# A helical minibinder against an archaeal FHA domain-containing protein

The starting design is a 77-residue minibinder that lays its second and third helices against an FHA domain-containing protein from Archaea. It covers a largely hydrophobic helical patch on this target and reaches a neighboring strand and loop.

Target sequence: MGVIDVILLAAGRSSRLGRPKSLVDVDGQPLIQRIISRLHQLGQAEVTVVTNTDLLADIMLFCPSAHVVLNPDPEKGRTGSVQCGLASILERNGRLPKKVLLVPVDRPGWSVKLVSNLLESETSACPVWNDRGGHPLLMVGDDVNAVYLAERDQPLSSLVQRKPMPVDFSWLHLNIDTEADLADLLAASKEDWF

Starting binder: MFTRRERRRLLREARRVVRRYRRALREAPYSEEAKALYRILLIYLREAEVSSGRKMDYMLERFIRWFARAEEVFARG

Folding the sequences together gives this model.
């Protein structure tokens, strides 16, 4: 029943959608607010949001309960964004977390029940549906240290030994990348798990 | 683009603004929005201080933009 450290990744600069994914409106709220609200249903979540220069101010204003940090160079790799989040946790707590949940803002397809089960793992793990690994990613123990010490352009998949956790959750691969994805996001937002 | 002289002046002015808001926050209760705006301005200033050229100019432009909002919010107390 301890604190759950979460790194919420909102630093990407994808232009295929034409506007920031984290701030896409979901029934009157920015997507990132809906995700943070769901994370707090897990218990004592400590959410660290990693964002970019363009979005910093908006994210800080929309997310007053989160620790918001800047990655000024998110194009140099996702590992670099994770490192910014880990550095923030290290600074606040005096040590790296033993467990940390990595949540990409553009992968909202998970439920509280799914993540609660994921958090029970004693090793790094990710959910799998239809033979395909998904998000969030749980990092545990030595994998956290390895990611922190890695080069920022080294892929997470080469650093984190993830145990597959099979799930029966058809929304797992929901991905917000283009305008066409917004209809699926809206449909998902009507589900009881959203 | 800002000239070198303009960048120096803007950094000095931005530092004064941040110090003023930090002092205000120590001396009186302010809204959560005011506290967030102070933090936003501090981050853009710090990033400008370690940047140069176009990147620095962009950080300073972001500072100026959010400074206007911060002035409104801090005036409310």
């Amino acid at each position: 029943m301890g604190v759950i450290d979460v790194i919420l990744l909102a630093a990407g600069r994808s232009s295929r959608l034409g506007r920031p994914k984290s701030l896409v409106d979901v029934d009157g709220q920015p997507l990132i607010q809906r995700i943070i609200s769901r994370l707090h249903q897990l218990g004592q979540a400590e959410v660290t949001v990693v964002t970019n220069t363009d979005l910093l101010a908006d994210i800080m204003l929309f997310c007053p309960s989160a620790h918001v940090v800047l990655n000024p160079d998110p194009e140099k790799g996702r590992t670099g964004s994770v490192q910014c989040g880990l550095a923030s946790i290290l600074e606040r707590n005096g040590r790296l977390p033993k467990k940390v949940l990595l949540v990409p803002v553009d992968r909202p397809g998970w439920s509280v029940k799914l993540v609660s089960n994921l958090l029970e793992s004693e090793t790094s793990a990710c959910p799998v549906w239809n033979d395909r690994g998904g998000h969030p990613l749980l990092m545990v123990g030595d994998d956290v240290n390895a990611v922190y010490l890695a080069e920022r352009d080294q892929p997470l998949s080469s650093l984190v030994q993830r145990k597959p956790m099979p799930v029966d959750f058809s929304w797992l691969h929901l991905n917000i990348d283009t305008e066409a994805d917004l209809a699926d996001l809206l449909a998902a937002s009507k589900e009881d798990w959203f | 683009m800002f000239t070198r002289r303009e960048r120096r002046r803007l950094l000095r002015e931005a530092r004064r603004v941040v110090r003023r808001y930090r002092r205000a926050l120590r001396e009186a209760p302010y809204s959560e929005e005011a506290k967030a705006l102070y933090r936003i301005l501090l981050i853009y200033l710090r990033e400008a201080e370690v940047s140069s050229g176009r990147k620095m100019d962009y950080m300073l432009e972001r500072f100026i933009r959010w400074f206007a909002r911060a002035e409104e919010v801090f005036a409310r107390g």

From the binder's helix 2, Leu37, Arg39, Ile40, Ile43, Tyr44 and Glu47 spread over the target's Leu56, Ala57, Met60, Leu61 and Leu70. From helix 3, Tyr58, Met59 and Arg62 gather around the target's Thr53 and Asp54. The binder's Trp66 rests on the target's Ala57 and Leu61, and the binder's Lys55 forms a salt bridge with the target's Asp73.

All structures and binding effects here are computed estimates, untested by experiment. Each variant makes one change to the baseline, meaning the best design so far, and is compared with it.

## Contacts with the target's Thr53 and Leu70

With asparagine in place of Met59, the binder is predicted to bind less strongly. Methionine reaches from helix 3 to lie against the target's Thr53, whereas asparagine only grazes it. The shorter, more polar side chain probably cannot fill the same space, and the starting design remains the baseline.

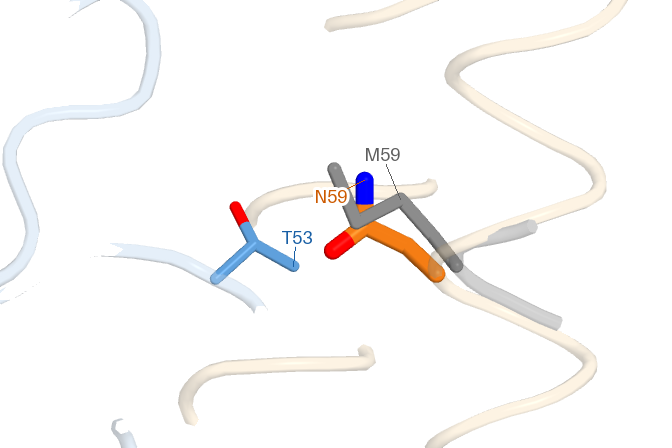
Asparagine in place of Met59 beside the target's Thr53, with the old side chain in gray, the new one in orange and the target in blue. Each close-up shows one of several predicted models, with close polar atoms joined by dashes; the discussion ignores those that don't recur across predictions.

For arginine in place of Glu47, the computed result is much weaker binding. Glutamate sits against Leu70 on the target's strand, and the variant has no reliably modeled position on the target. Added length or reversed charge could be responsible, but the contacts cannot separate the two.

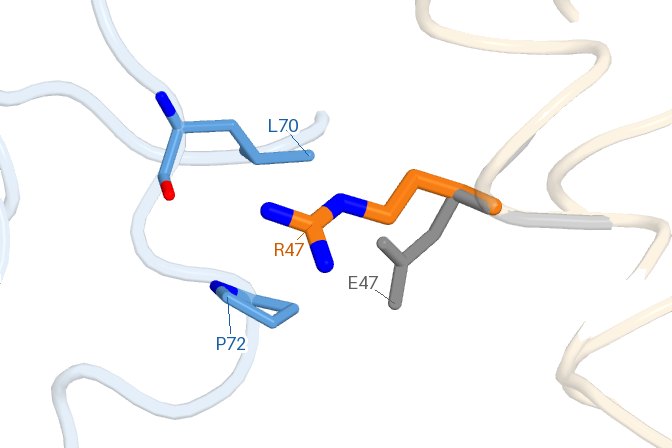
Arginine in place of Glu47, overlaid on the baseline's pose near the target's Leu70 and Pro72.

## Along the binder's third helix

When lysine goes in place of Arg65, binding is expected to strengthen. Neither side chain makes lasting contact with the target, and both are positively charged, so the contacts do not explain the gain. Lys65 becomes part of the baseline.

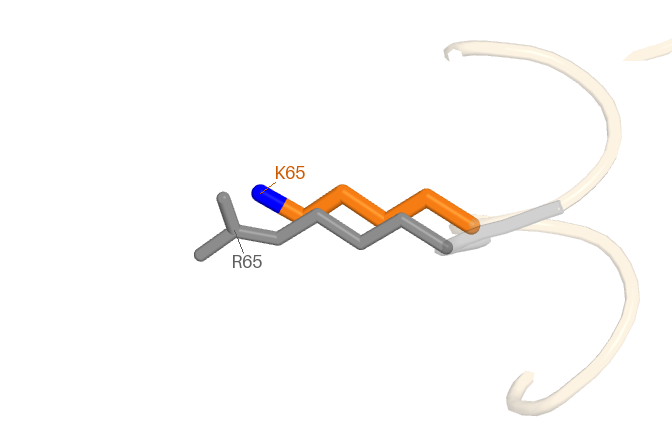
Lysine in place of Arg65, with no target residue near enough to be drawn.

Bearing asparagine in place of Arg69, the binder is predicted to bind far less strongly. This arginine also lacks a steady partner on the target, yet without it the binder's placement becomes uncertain. Asparagine is a poorer helix former than arginine, so an effect on helix 3 itself is one possibility. Arg69 stays.

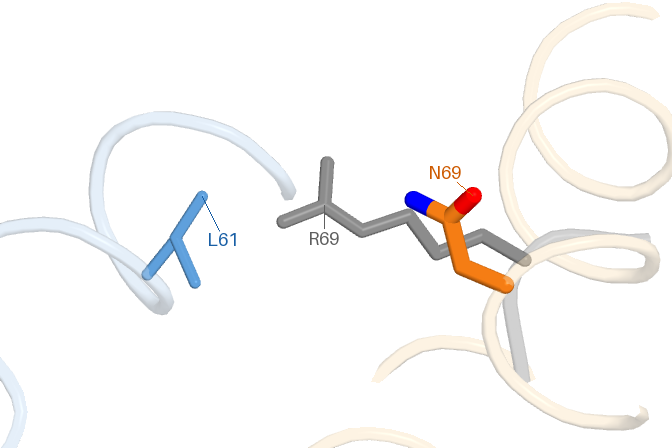
Asparagine in place of Arg69, shown with the target's Leu61.

Glycine in place of Arg62 gives much weaker computed binding. Arginine donates a hydrogen bond to the backbone of the target's Asp54, while the glycine variant yields no dependable bound arrangement. Glycine removes the whole side chain and tends to loosen helices, so the missing hydrogen bond need not be the cause.

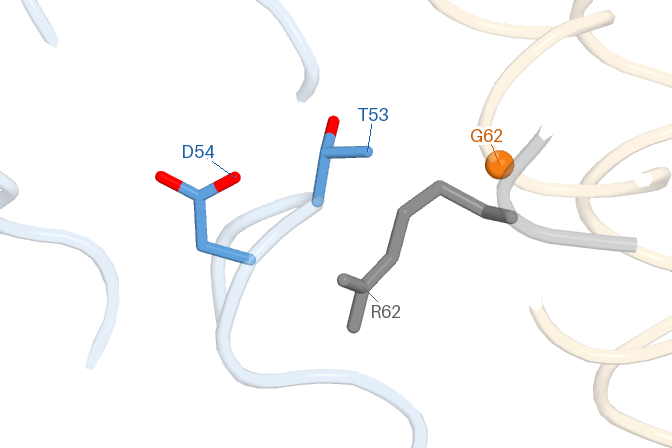
Glycine in place of Arg62, next to the target's Thr53 and Asp54.

With arginine in place of Tyr58, the hold on the target is expected to tighten. Tyrosine leans on the target's Thr53 and hydrogen bonds to its Asp54. Arginine keeps the first contact and turns the second into a salt bridge, which plausibly outweighs having the target's positive Arg13 close by.

Elsewhere, the binder's Met59 now reaches the target's Leu70 and the binder's Arg62 meets the target's Thr53, while the binder's Arg39 eases off the target's Met60. Arg58 joins Lys65 in the baseline.

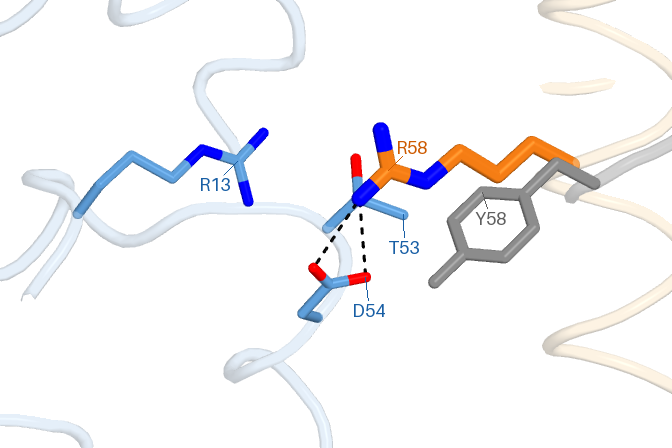
Arginine in place of Tyr58, among the target's Arg13, Thr53 and Asp54.

Carrying histidine in place of Met59, the binder is predicted to bind much less tightly. In this baseline, methionine spans the target's Thr53 and Leu70, but histidine merely brushes Thr53. The binder's Ile43 also comes away from the target's Leu70, and the binder's Arg58 and Arg62 rearrange their contacts. Together with the asparagine variant, this suggests that position 59 suits a flexible, nonpolar side chain.

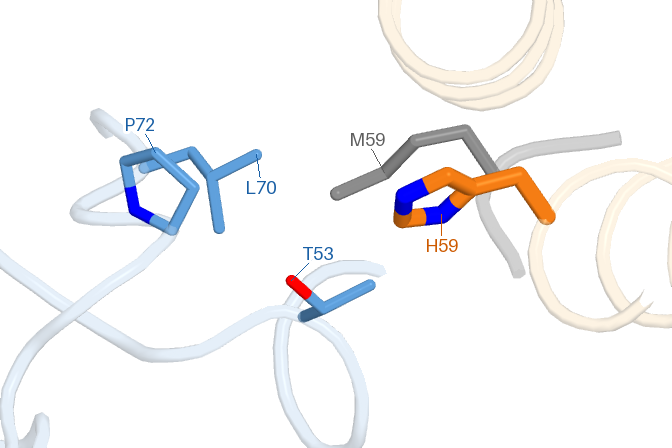
Histidine in place of Met59, with the target's Thr53, Leu70 and Pro72.

## Helix 2 opposite the target's Met60

For valine in place of Arg39, modeled binding falls sharply. The arginine has only a glancing contact with the target's Met60 at this stage, yet the valine variant cannot be placed on the target with confidence. So light a contact hardly explains the loss. Valine's modest helix propensity or the removal of a charge may contribute.

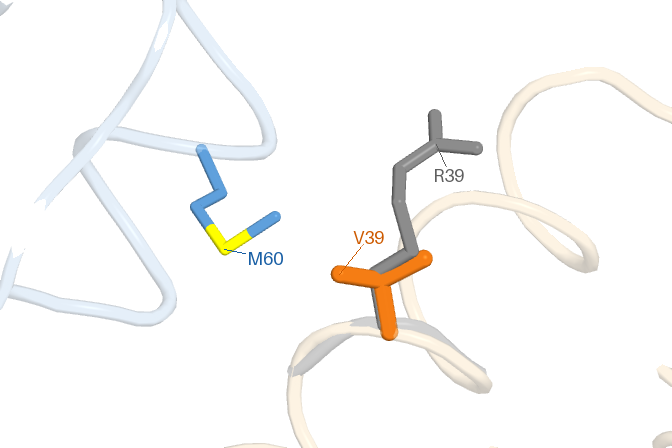
Valine in place of Arg39, near the target's Met60.

When leucine stands in place of Ile40, binding is expected to weaken greatly. Isoleucine nestles among the target's Ala57, Met60 and Leu61, whereas leucine contacts the target's Leu56 and Ala57. Among other shifts, the binder's Tyr44 and Arg62 lose their hydrogen bonds to the target's backbone. Leucine and isoleucine are equal in size and branch at different carbons, so shape is the likely issue. The baseline is unchanged.

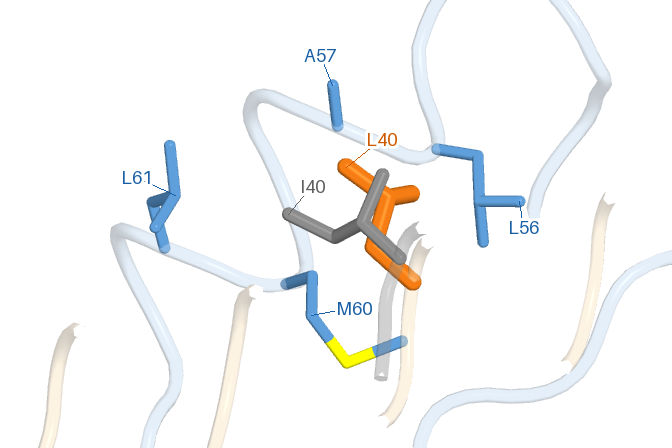
Leucine in place of Ile40, facing the target's Leu56, Ala57, Met60 and Leu61.

## Helix 3 and the target's stretch from Thr53 to Leu61

With glutamate in place of Arg58, the binder is predicted to bind far more weakly. The salt bridge to the target's Asp54 and the packing against its Thr53 both disappear, and glutamate finds no stable partner, even with the target's Arg13 in the vicinity. Across tyrosine, arginine and glutamate, the simplest reading is that the target's Asp54 sets the charge preference here.

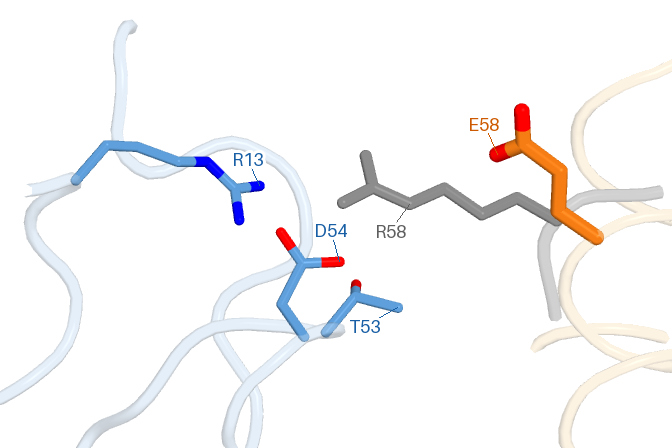
Glutamate in place of Arg58, shown with the target's Arg13, Thr53 and Asp54.

Leucine in place of Arg62 gives tighter computed binding. Arginine lies against the target's Thr53 and Asp54 and hydrogen bonds to the latter's backbone, while leucine keeps only the Thr53 contact. The binder's Arg58 also leaves the target's Thr53, and the binder's Met59 leaves the target's Leu70.

The contacts alone therefore do not account for the gain. Leucine favors helices and costs less to remove from water than arginine. Considering glycine too, the position may need a helix-friendly side chain covering the target's Thr53 more than it needs a hydrogen bond. Leu62 is carried forward.

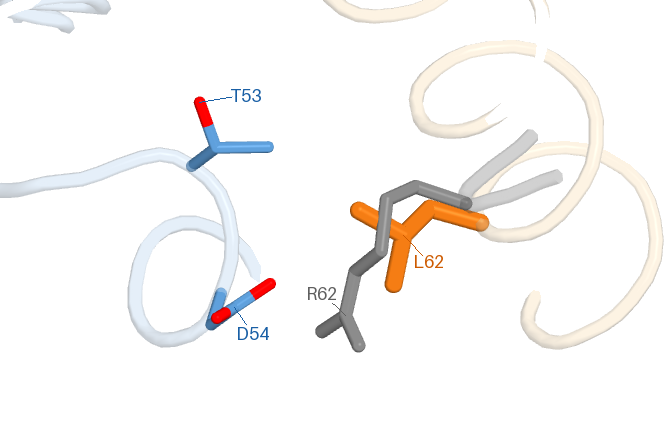
Leucine in place of Arg62, beside the target's Thr53 and Asp54.

With phenylalanine in place of Trp66, the interaction is expected to weaken. Tryptophan covers the target's Ala57 and Leu61, but the smaller ring reaches only Ala57. The binder's Tyr44 gains packing and a backbone hydrogen bond at that same alanine, apparently too little to compensate. Trp66 stays.

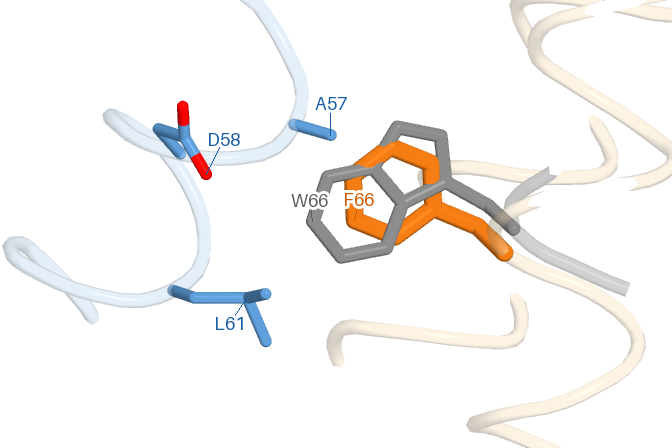
Phenylalanine in place of Trp66, with the target's Ala57, Asp58 and Leu61.

Bearing glutamate in place of Ile64, the binder is predicted to bind about as strongly as before. Neither residue engages the target consistently, which may be why trading a hydrophobic side chain for a charged one matters so little. The baseline keeps Ile64.

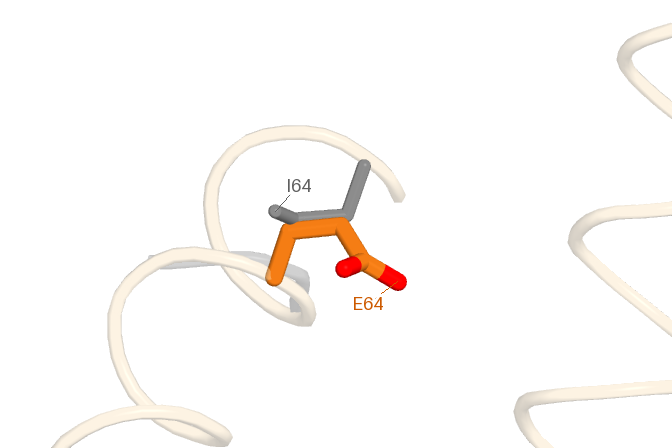
Glutamate in place of Ile64, with no target residue close enough to appear.

## Helix 2 around the target's Leu56 and Ala57

For lysine in place of Tyr44, the computed outcome is much weaker binding. Tyrosine rests on the target's Leu56 and hydrogen bonds to the backbone of its Thr53. With lysine, no trustworthy bound structure emerges. A flexible, charged chain is presumably a poor substitute for a ring that offers both a packing surface and a well-positioned hydroxyl.

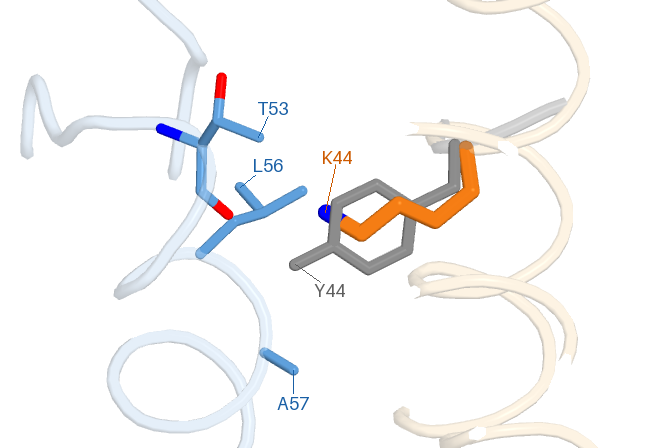
Lysine in place of Tyr44, overlaid on the baseline's pose by the target's Thr53, Leu56 and Ala57.

When valine goes in place of Ile40, binding is expected to strengthen. Valine retains the contacts with the target's Ala57 and Met60 and gives up its Leu61. The binder's Ala36 now meets the target's Met60, while the binder's Ile43 leaves it. Valine shares isoleucine's branching at the beta carbon, which leucine lacks, so this spot seems to favor that shape, with the smaller version perhaps letting the helix settle better. Val40 enters the baseline.

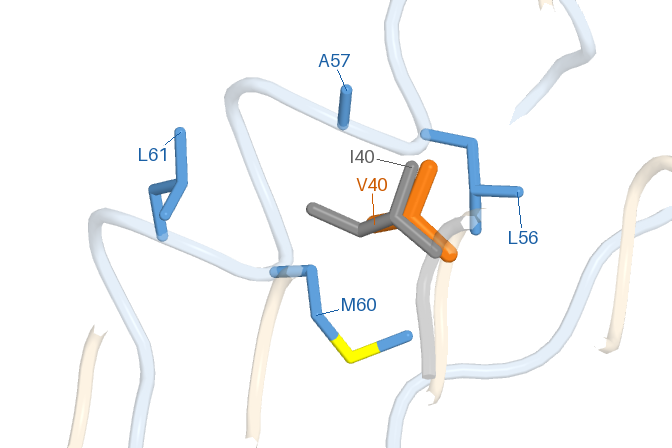
Valine in place of Ile40, opposite the target's Leu56, Ala57, Met60 and Leu61.

With valine in place of Ile43, the binder is predicted to bind less strongly. Both side chains touch the target's Leu56 and Leu70, but the variant loses the contact between the binder's Ala36 and the target's Met60. Isoleucine's extra carbon may fill this space better and help seat the helix, so the same trim can have opposite effects one turn apart. Ile43 stays.

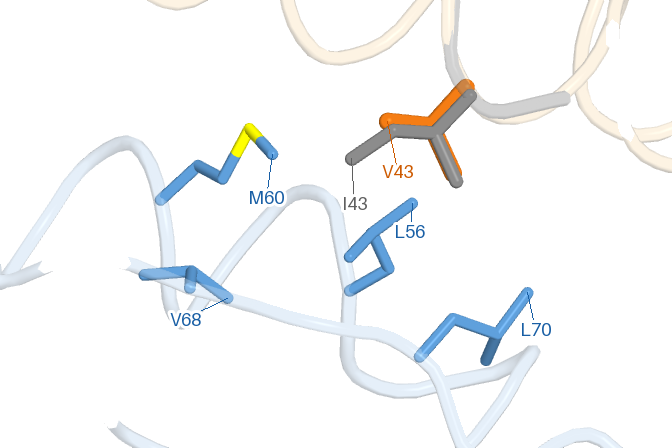
Valine in place of Ile43, among the target's Leu56, Met60, Val68 and Leu70.

## The whole interface

The best design combines lysine in place of Arg65, arginine in place of Tyr58, leucine in place of Arg62 and valine in place of Ile40. Its predicted binding is far better than that of the starting design, and its interface is modeled with confidence.

Final binder: MFTRRERRRLLREARRVVRRYRRALREAPYSEEAKALYRVLLIYLREAEVSSGRKMDRMLELFIKWFARAEEVFARG

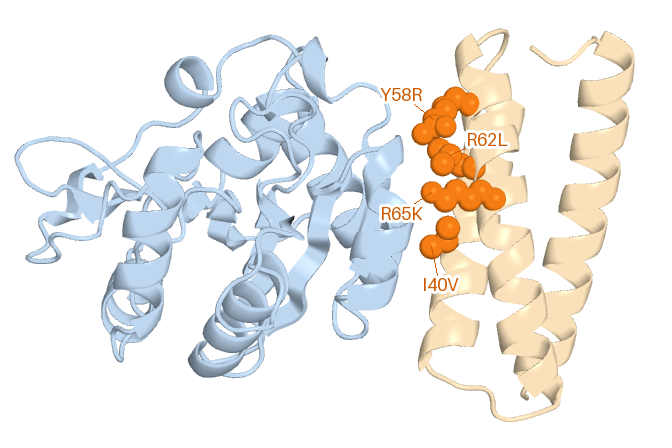
The final complex, with the target in pale blue, the binder in pale orange and the side chains that differ from the start as orange spheres.

On the binder's helix 2, the predictions favor a closely fitted, mostly hydrophobic face. That means a small beta-branched residue at 40 against the target's Ala57 and Met60, isoleucine at 43 across the target's Leu56 and Leu70, and tyrosine at 44 for packing and a backbone hydrogen bond. The binder's Ala36, Leu37, Arg39 and Glu47 complete this face.

On helix 3, they favor a positive charge at 58 for the target's Asp54, methionine at 59 and leucine at 62 over the target's Thr53, and a broad aromatic ring at 66 reaching the target's Leu61. The binder's Lys55 retains its salt bridge to the target's Asp73, though no variant probes it. Lysine at 65 and arginine at 69 are preferred despite lacking steady target contacts.

The predictions argue against leucine at 40, smaller side chains at 43 or 66, lysine at 44, charge reversal at 47, a negative charge at 58 and polar replacements at 59. They also disfavor weaker helix formers at 39, 62 and 69, even where the original side chain has little contact with the target.